# Fitting a minibinder to a TNase-like domain

Two exposed phenylalanines, surrounded by a mixture of acidic and basic side chains, pose an awkward chemical problem. A binder has to cover the aromatic rings without burying stray charges, and any charge it offers to one neighbor may repel the next. This site lies mostly in the loops of a TNase-like domain-containing protein from Alphaproteobacteria, and the binder is a helical miniprotein of 88 residues.

Target sequence: MVLRIIYISLLLTTYVSADIKIRKQNDLYCYDGDTCYVTYKGKNDKVRLLELDTPEISNPKCEQEYALGIDARNFVNNLISEGVSIKFKTEYNRDFFGRILSYIIVDGENVSKKMVSNGLGVIYDRSNKKDWCE

Starting binder sequence: QNLSPEEKLARLSRYLDAALSDPDPDDFMSDPDDPAVQLFRQAVALYERIKRNGATAASIRELDSLVRRLFREQGVESDEEIDRVIAQ

Structure prediction before any mutation:
């Protein structure tokens, strides 16, 4: 039974006929540095950027975390607004909150890697929690 | 899927326990005006009441409804897709 359920679910996942494609830059907006609203093909979804954790904006532990979170949000949205090619690399897996887990590629560059290299995020894993206040 | 109330509760409990234990530092609940965040809070509140007071068939149906509405707010289109996310 478990194997049949997994098999059916994988078939439904792989039958999705179209990738996420935005029509214009304001169809994609990141409300913090690692989480974005996306509108495509009559759908509204949320994307959680893979391999990225950015400072918290809504419930920061300190003023520095808030300021860095605003910088991260501004940086990622600026990349989007100035980008010519925006692509999503995803298998349409969703996290426990229903967000699509995806990389975003802007002009051939991985946004998560660019955020980390600019000091606006860290590589996310479940055991690697940065304290932005220290 | 013709799950018994007990089977539904077991699945929903595993899902909610996993979601509440998720260490994602980007707080899903950071936007209090997001309808999905509001639905998640309602589901958690009902789940805590069920744990304290015991389940009924009605309370299990209500919990299942809240979780399915949460996922539909996030763009999850079908019961089959919702079931897959819950079972992950």
């Amino acid at each position: 039974m478990v194997l049949r359920i997994i098999y059916i679910s994988l078939l439904l996942t792989t039958y999705v006929s179209a990738d996420i494609k935005i029509r214009k830059q304001n169809d994609l907006y990141c409300y913090d540095g690692d989480t974005c609203y996306v509108t495509y093909k009559g759908k509204n979804d949320k994307v959680r950027l893979l391999e990225l954790d950015t400072p918290e904006i809504s419930n920061p532990k300190c003023e520095q975390e808030y300021a860095l979170g605003i910088d991260a949000r501004n940086f990622v949205n600026n990349l989007i607004s100035e980008g010519v090619s925006i692509k999503f690399k995803t298998e349409y897996n969703r996290d426990f909150f229903g967000r699509i887990l995806s990389y975003i590629i802007v002009d051939g560059e991985n946004v998560s890697k660019k955020m980390v290299s600019n000091g606006l995020g860290v590589i996310y894993d479940r055991s690697n929690k940065k304290d932005w206040c220290e | 899927q013709n799950l018994s109330p007990e089977e539904k509760l077991a699945r929903l409990s595993r899902y909610l326990d996993a979601a509440l234990s998720d260490p994602d530092p980007d707080d899903f609940m950071s936007d209090p005006d997001d309808p999905a965040v509001q639905l998640f809070r309602q589901a958690v509140a009902l789940y805590e009441r069920i744990k304290r007071n015991g389940a009924t068939a009605a309370s299990i149906r209500e919990l299942d409804s809240l979780v399915r509405r949460l996922f539909r707010e996030q763009g999850v289109e079908s019961d089959e897709e919702i079931d897959r996310v819950i079972a992950q």

Every structure and outcome here is computed rather than measured, so each effect on binding is at best an informed guess.

At the start, binder Tyr15, Ala18 and Ala19 lie against target Phe96, while binder Asp22, Phe28 and Phe40 meet target Phe97. Binder Asp24, Asp34 and Glu81 form salt bridges around them. Each design applies its substitutions, always in the binder, to the running best.

## Design 1

With p.Ala19Tyr/p.Asp24Met/p.Gln74Ser, predicted binding is much weaker, and the starting design remains the running best. The variant has no reliable pose, so only the old contacts can guide us. Ala19 touches target Phe96, Asp24 pairs with target Arg48 and Arg99, and Gln74 hydrogen-bonds to the backbone of target Phe97. Crowding, lost charge or a shortened reach could each be responsible.

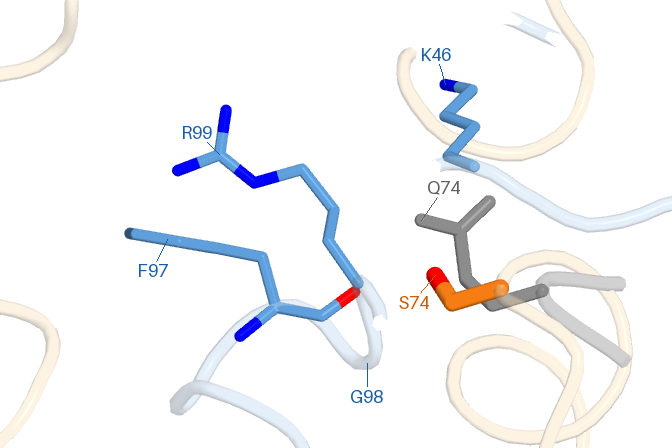
The p.Gln74Ser site near target Lys46 and Phe97, with the variant overlaid on the earlier pose, the old side chain gray, the new one orange and target residues blue. Only one of the repeated predictions is pictured each time, with dashes for its possible hydrogen bonds; some don't hold up in repeat predictions, and the text doesn't count them.

## Design 2

The combination p.Asp26Gln/p.Gln74Tyr/p.Val76Asp is predicted to be damaging and is dropped. Removing binder Asp26 from beside target Glu56 should ease repulsion. However, Gln74 gives up its amide, and Val76, which rests on target Arg94, becomes charged. Without a dependable pose, these effects cannot be weighed.

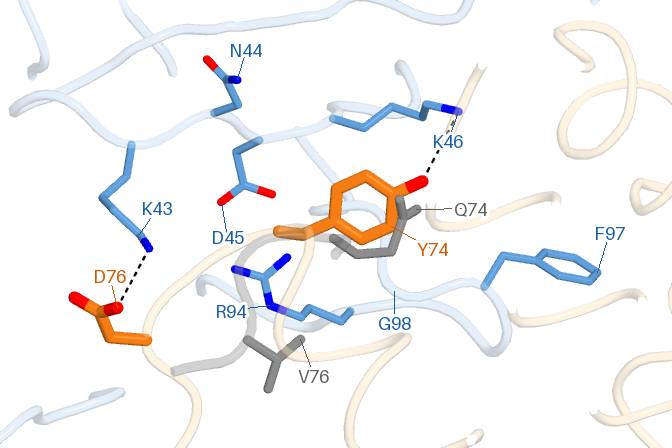
The p.Gln74Tyr/p.Val76Asp sites with target Lys46, Arg94 and Phe97.

## Design 3

After p.Pro23Glu/p.Phe28Tyr/p.Phe71Trp, the modelled interaction gets far weaker, and nothing is kept. The original residues lie against target Arg126, Phe97 and Gly98, respectively. The substitutions add charge, a hydroxyl and bulk at these contacts, but the placement is too uncertain to show which matters.

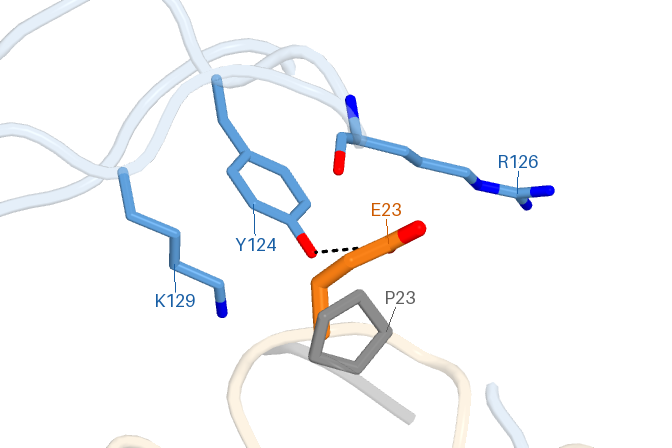
The p.Pro23Glu site with target Tyr124, Arg126 and Lys129.

## Design 4

The set p.Met29Glu/p.Leu70Met/p.Phe71Leu is superior by the score and becomes the running best. Leu71 only grazes target Gly98, where phenylalanine sits firmly, and both Leu71 and Met70 brush target Phe96 and Phe97. Position 29 has no lasting contact either way.

Elsewhere, binder Ala19 gains contact with target Phe97, Val76 with Gly98, and Val85 with Phe96. The binder may be settling more closely around this loop, although no single substitution can take the credit.

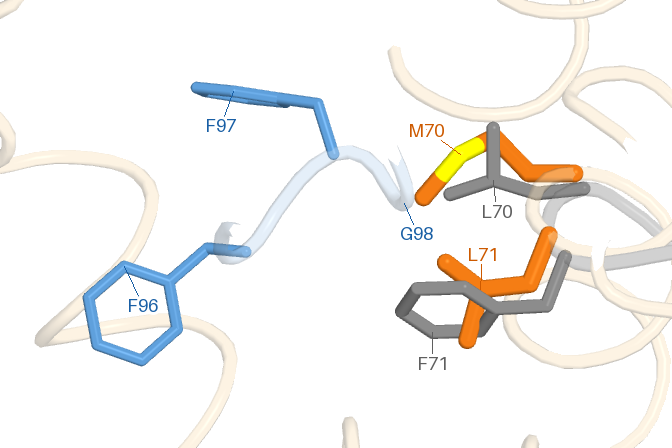
The p.Phe71Leu/p.Leu70Met sites with target Phe96, Phe97 and Gly98.

## Design 5

Predicted binding is far weaker with p.Ala19Arg/p.Asp26Ser/p.Gln74Arg, so design 4 stands. No trustworthy pose emerges. Arginine replaces a small residue against the target's two rings, and also a glutamine that hydrogen-bonds to target Lys46. Crowding at the first site and repulsion at the second could plausibly outweigh any relief from removing binder Asp26.

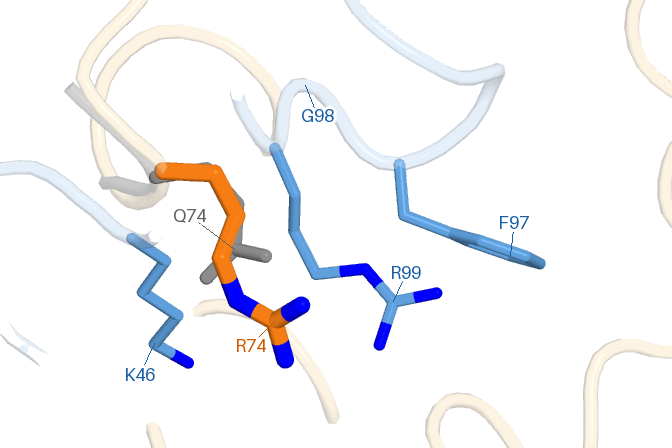
The p.Gln74Arg site near target Lys46 and Arg99, with the variant overlaid on the earlier pose.

## Design 6

The variant p.Pro23Leu/p.Asp34Leu/p.Glu81Asp is inferior by the score and is set aside. Leu23 reaches target Phe97, whereas proline skims target Tyr124, Arg126 and Lys129. But binder positions 34 and 81 lose their salt bridges to target Lys46 and Arg94, and binder Asp24 loses target Arg48. A new bridge from binder Asp26 to target Lys129 apparently does not compensate.

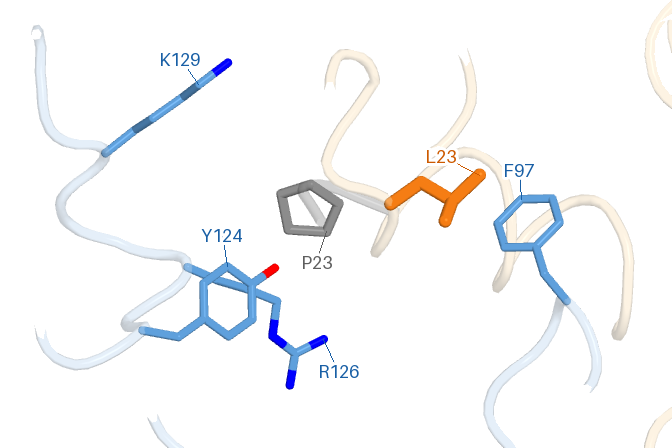
The p.Pro23Leu site with target Phe97, Tyr124, Arg126 and Lys129.

## Design 7

On its own, p.Pro25Ala is predicted to be advantageous and joins the running best. Proline at this helix 2 position touches target Lys129, while alanine lies against target Phe97. Binder Asp26 also no longer sits near target Glu56. Removing proline's ring constraint may let the segment settle better, reducing repulsion as it covers the aromatic ring.

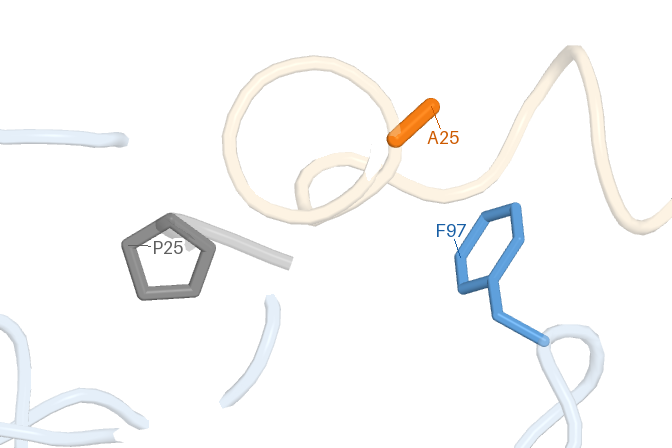
The p.Pro25Ala site beside target Phe97, with the old binder overlaid on the new pose.

## Design 8

With p.Ala18His/p.Asp24Asn/p.Asp27Asn, the modelled interaction gets weaker, and design 7 stays. His18 keeps alanine's contact with target Phe96. Both aspartates sit near target acids, but both also pair with target Arg48 and Arg99, and Asp24 reaches target Lys129.

The asparagines offer hydrogen bonds instead: Asn24 to target Arg48, and Asn27 to target Asp34, Glu56 and Arg99. The salt bridges may be worth more than the repulsion they bring, though histidine could share the blame.

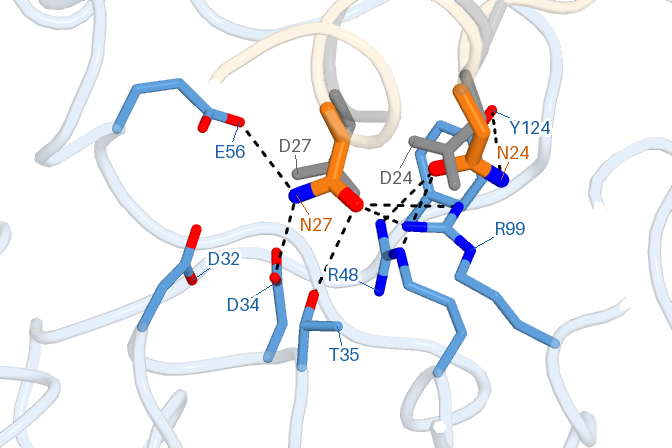
The p.Asp27Asn/p.Asp24Asn sites with target Asp34, Arg48, Glu56 and Arg99.

## Design 9

Predicted binding is stronger with p.Glu29Met/p.Met70Phe/p.Glu81Lys, which becomes the running best. Phe70 rests against target Phe97, a ring that methionine only brushes. The restored Met29 makes no lasting contact, and Lys81 gives up the salt bridge to target Arg94.

Binder Asp27 meanwhile pairs with target Lys129 and escapes target Asp32 and Asp34. Aromatic packing is an attractive explanation, but it is not isolated from these changes in charge.

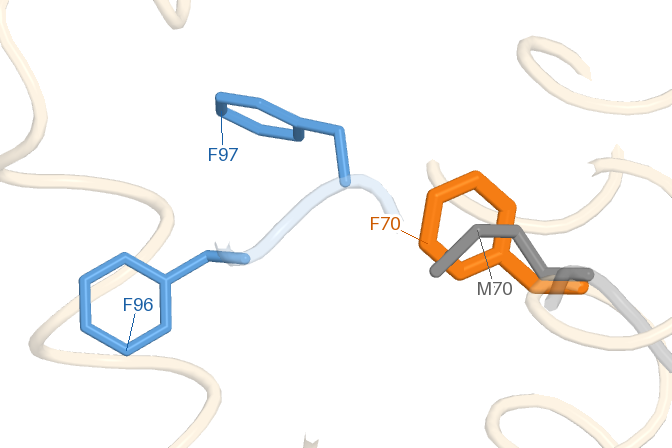
The p.Met70Phe site with target Phe96 and Phe97.

## Design 10

The set p.Asp22Ala/p.Phe28Ile/p.Gln74Lys is predicted to be severely damaging and is discarded. Ala22 and Ile28 still touch target Phe97, though with smaller side chains. Lys74 replaces glutamine's hydrogen bonds to target Lys46 and the Phe97 backbone with a positive charge beside Lys46. Binder Asp34 also loses its bridge to that lysine, suggesting a wider disturbance.

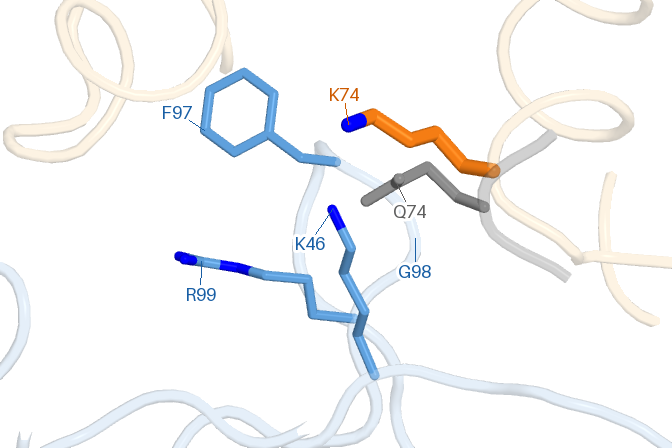
The p.Gln74Lys site with target Lys46, Phe97 and Arg99.

## Design 11

With p.Ala19Lys alone, the modelled interaction gets much weaker, leaving design 9 in place. No credible pose remains. Alanine's methyl group on helix 1 sits against target Phe96, where a long, charged side chain probably finds too little room or water. The tyrosine and arginine variants fit this reading.

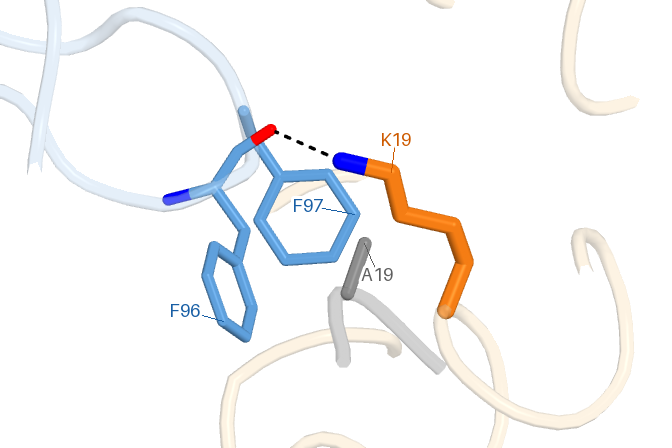
The p.Ala19Lys site with target Phe96 and Phe97.

## Design 12

For p.Asp27Glu/p.Gln74Ala/p.Val85Ile, predicted binding is weaker, and the running best is unchanged. Glu27 keeps the bridge to target Lys129 but comes near target Asp32 and Asp34 as well. Ala74 cannot make glutamine's hydrogen bonds, and Ile85 keeps target Arg94 but loses Phe96. Binder Gln88 also releases the backbone of target Arg94 and Asp95, so the cost may be spread across several sites.

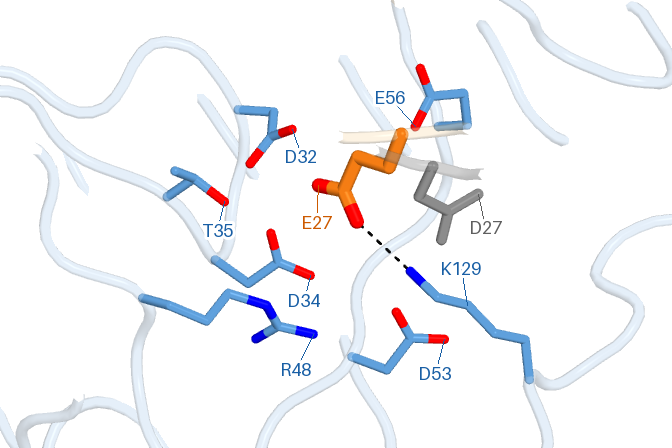
The p.Asp27Glu site with target Asp32, Asp34, Glu56 and Lys129.

## Design 13

The single substitution p.Tyr15Met is far inferior by the score and is not retained. Tyrosine on helix 1 both lies against target Phe96 and hydrogen-bonds to its backbone. Methionine is hydrophobic but has neither ring nor hydroxyl. The variant has no reliable pose, suggesting that this double contact helps to anchor the binder.

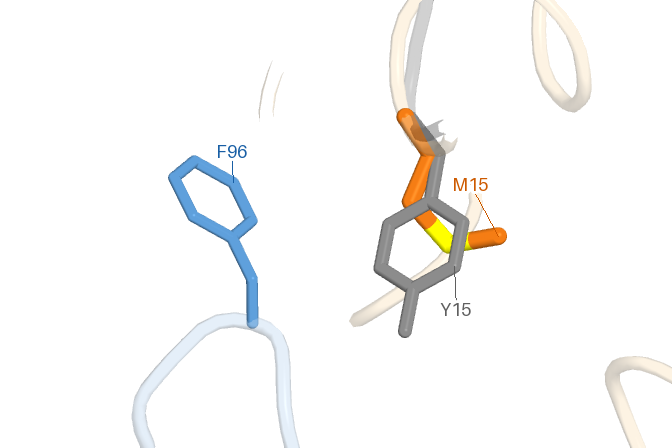
The p.Tyr15Met site beside target Phe96, with the variant overlaid on the earlier pose.

## Design 14

Under p.Ala18Trp/p.Ala19Ile/p.Phe40Trp, predicted binding is much weaker, so design 9 holds. Trp18 and Ile19 still touch target Phe96, and Ile19 adds Phe97. Trp40, however, loses phenylalanine's contact with target Phe97. Larger side chains may prop the surfaces apart even while making contacts of their own.

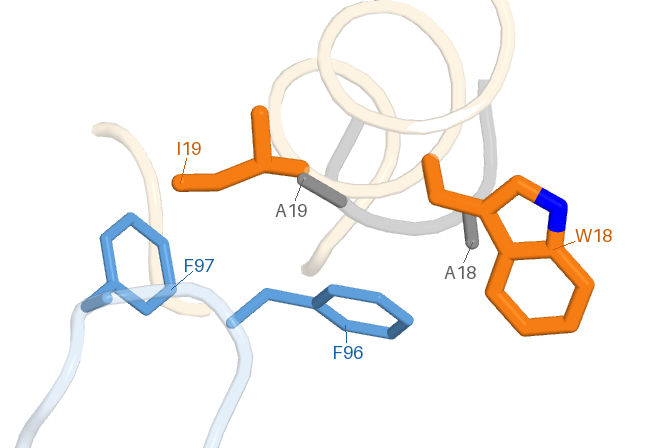
The p.Ala19Ile/p.Ala18Trp sites with target Phe96 and Phe97.

## Design 15

The combination p.Ala25Trp/p.Asp34Tyr/p.Phe40Gln is predicted to be very damaging and goes no further. Ala25 and Phe40 both line the space around target Phe97, and one becomes bulky while the other turns polar. Binder position 34 also loses the charge that pairs with target Lys46. With the pose unresolved, any of these could be the cause.

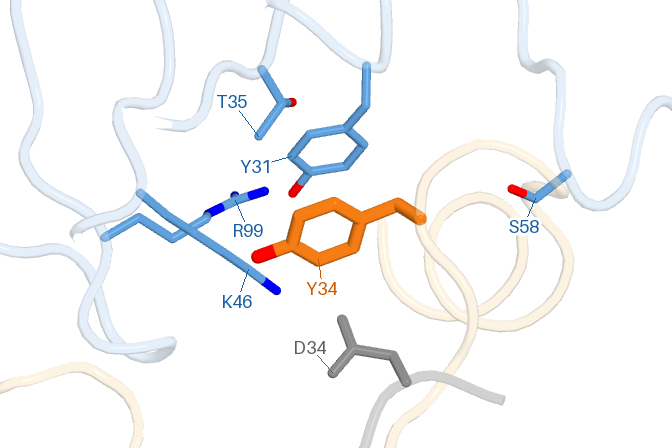
The p.Asp34Tyr site near target Lys46 and Arg99, with the variant overlaid on the earlier pose.

## Design 16

The modelled interaction gets far weaker with p.Pro23Asp/p.Leu71Val/p.Gln88Thr, and the running best stands. Pro23 normally rests on target Tyr124 and Arg126, while Leu71 grazes the aromatic loop. Gln88 hydrogen-bonds to the backbone of target Arg94 and Asp95, which threonine may be too short to reach. No dependable pose is available to check this.

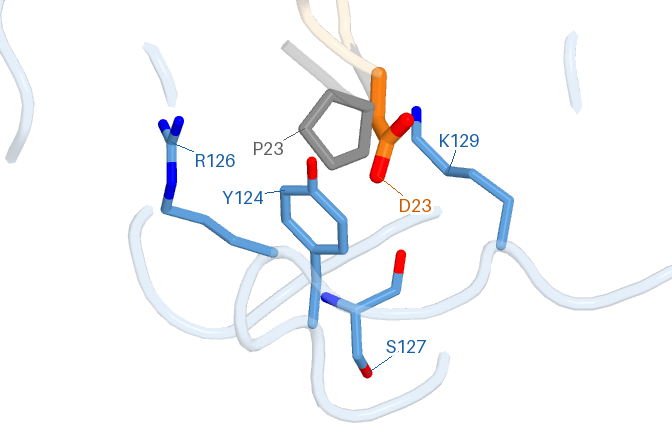
The p.Pro23Asp site with target Tyr124, Arg126 and Lys129.

## Design 17

The set p.Pro23Trp/p.Gln74Tyr/p.Gly75Gln is predicted to be tolerated, with about no net change, and is not adopted. Trp23 lies against target Asp53, Tyr124 and Lys129. Tyr74 trades glutamine's hydrogen bonds for packing on target Asp45, Lys46 and Gly98, while Gln75 bonds to the backbone of target Tyr40 and Lys43.

Binder Asp27 loses its bridge to target Lys129. Gains and losses seem to cancel, so Gln74 can be replaced in some settings.

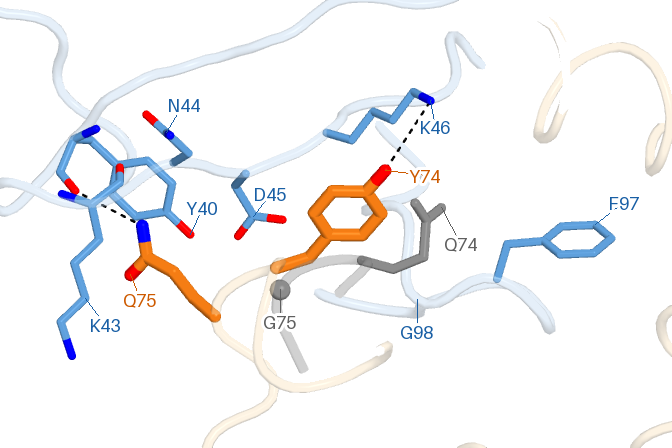
The p.Gln74Tyr/p.Gly75Gln sites with target Tyr40, Lys43, Asp45 and Lys46.

## Design 18

By itself, p.Ala19Ile makes predicted binding weaker, so alanine stays. Isoleucine keeps target Phe96 and adds Phe97, but binder Phe40 loses its contact with Phe97. Even an uncharged branch seems to displace a neighbor here. The same loss in design 14 therefore need not have come from Trp40.

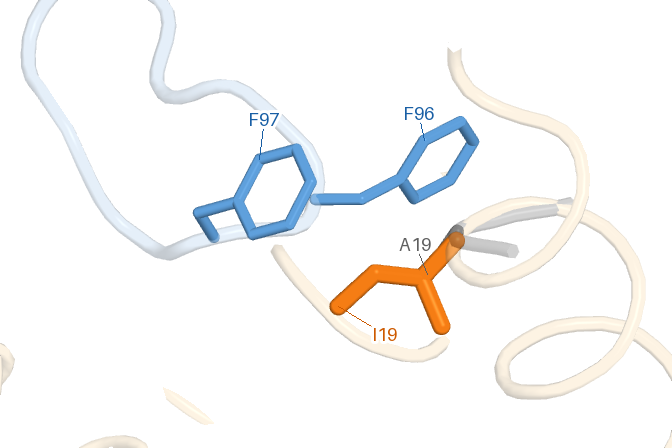
The p.Ala19Ile site with target Phe96 and Phe97.

## Design 19

The variant p.Pro23Glu/p.Ala25Pro/p.Phe28Tyr is far inferior by the score and is not carried forward. Glu23 abandons target Tyr124 and Arg126, while Tyr28 keeps target Phe97 and adds Arg99. Binder Asp24 loses target Lys129, and binder Ser30 loses its hydrogen bond to target Glu56. Pro25 touches target Phe97 here too, so alanine's advantage may owe more to backbone geometry than to that contact.

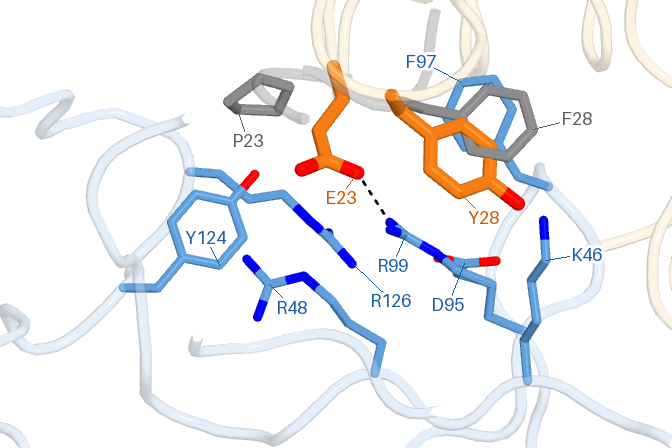
The p.Pro23Glu/p.Phe28Tyr sites with target Phe97, Arg99, Tyr124 and Arg126.

## The final design

Design 9 is the best overall, with a confidently modelled interface and much stronger predicted binding than the start. It carries p.Pro25Ala/p.Leu70Phe/p.Phe71Leu/p.Glu81Lys.

Final binder sequence: QNLSPEEKLARLSRYLDAALSDPDADDFMSDPDDPAVQLFRQAVALYERIKRNGATAASIRELDSLVRRFLREQGVESDEKIDRVIAQ

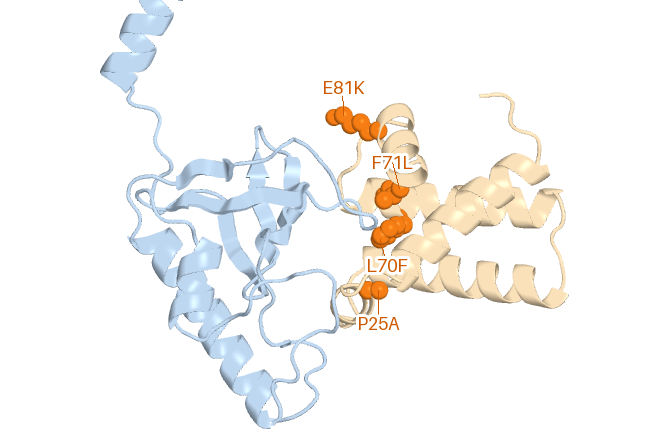
The final complex, with the target pale blue, the binder pale orange and side chains that differ from the start shown as orange spheres.

## What this target wants

The predictions favor a close-fitting nonpolar surround for target Phe96 and Phe97. Single substitutions give the clearest evidence: a tyrosine at binder position 15 to supply a ring and a backbone hydrogen bond, a small alanine at 19, and alanine rather than proline at 25. Grouped substitutions suggest phenylalanines at 28, 40 and 70, with leucine at 71.

Around this core, the favored design places binder Asp24 by target Arg48, Arg99 and Lys129, binder Asp27 by Lys129, and binder Asp34 by Lys46. Binder Gln74 and Gln88 supply long, neutral side chains that reach the target backbone, although a tyrosine at 74 is tolerated in one combination.

The predictions argue against bulk or charge at binder position 19 and against replacing Tyr15 with methionine. More tentatively, they discourage positive charge at 74, an acid at 23 and neutralizing the aspartates at 24 and 27. An added contact appears useful only when the neighboring residues can keep their fit.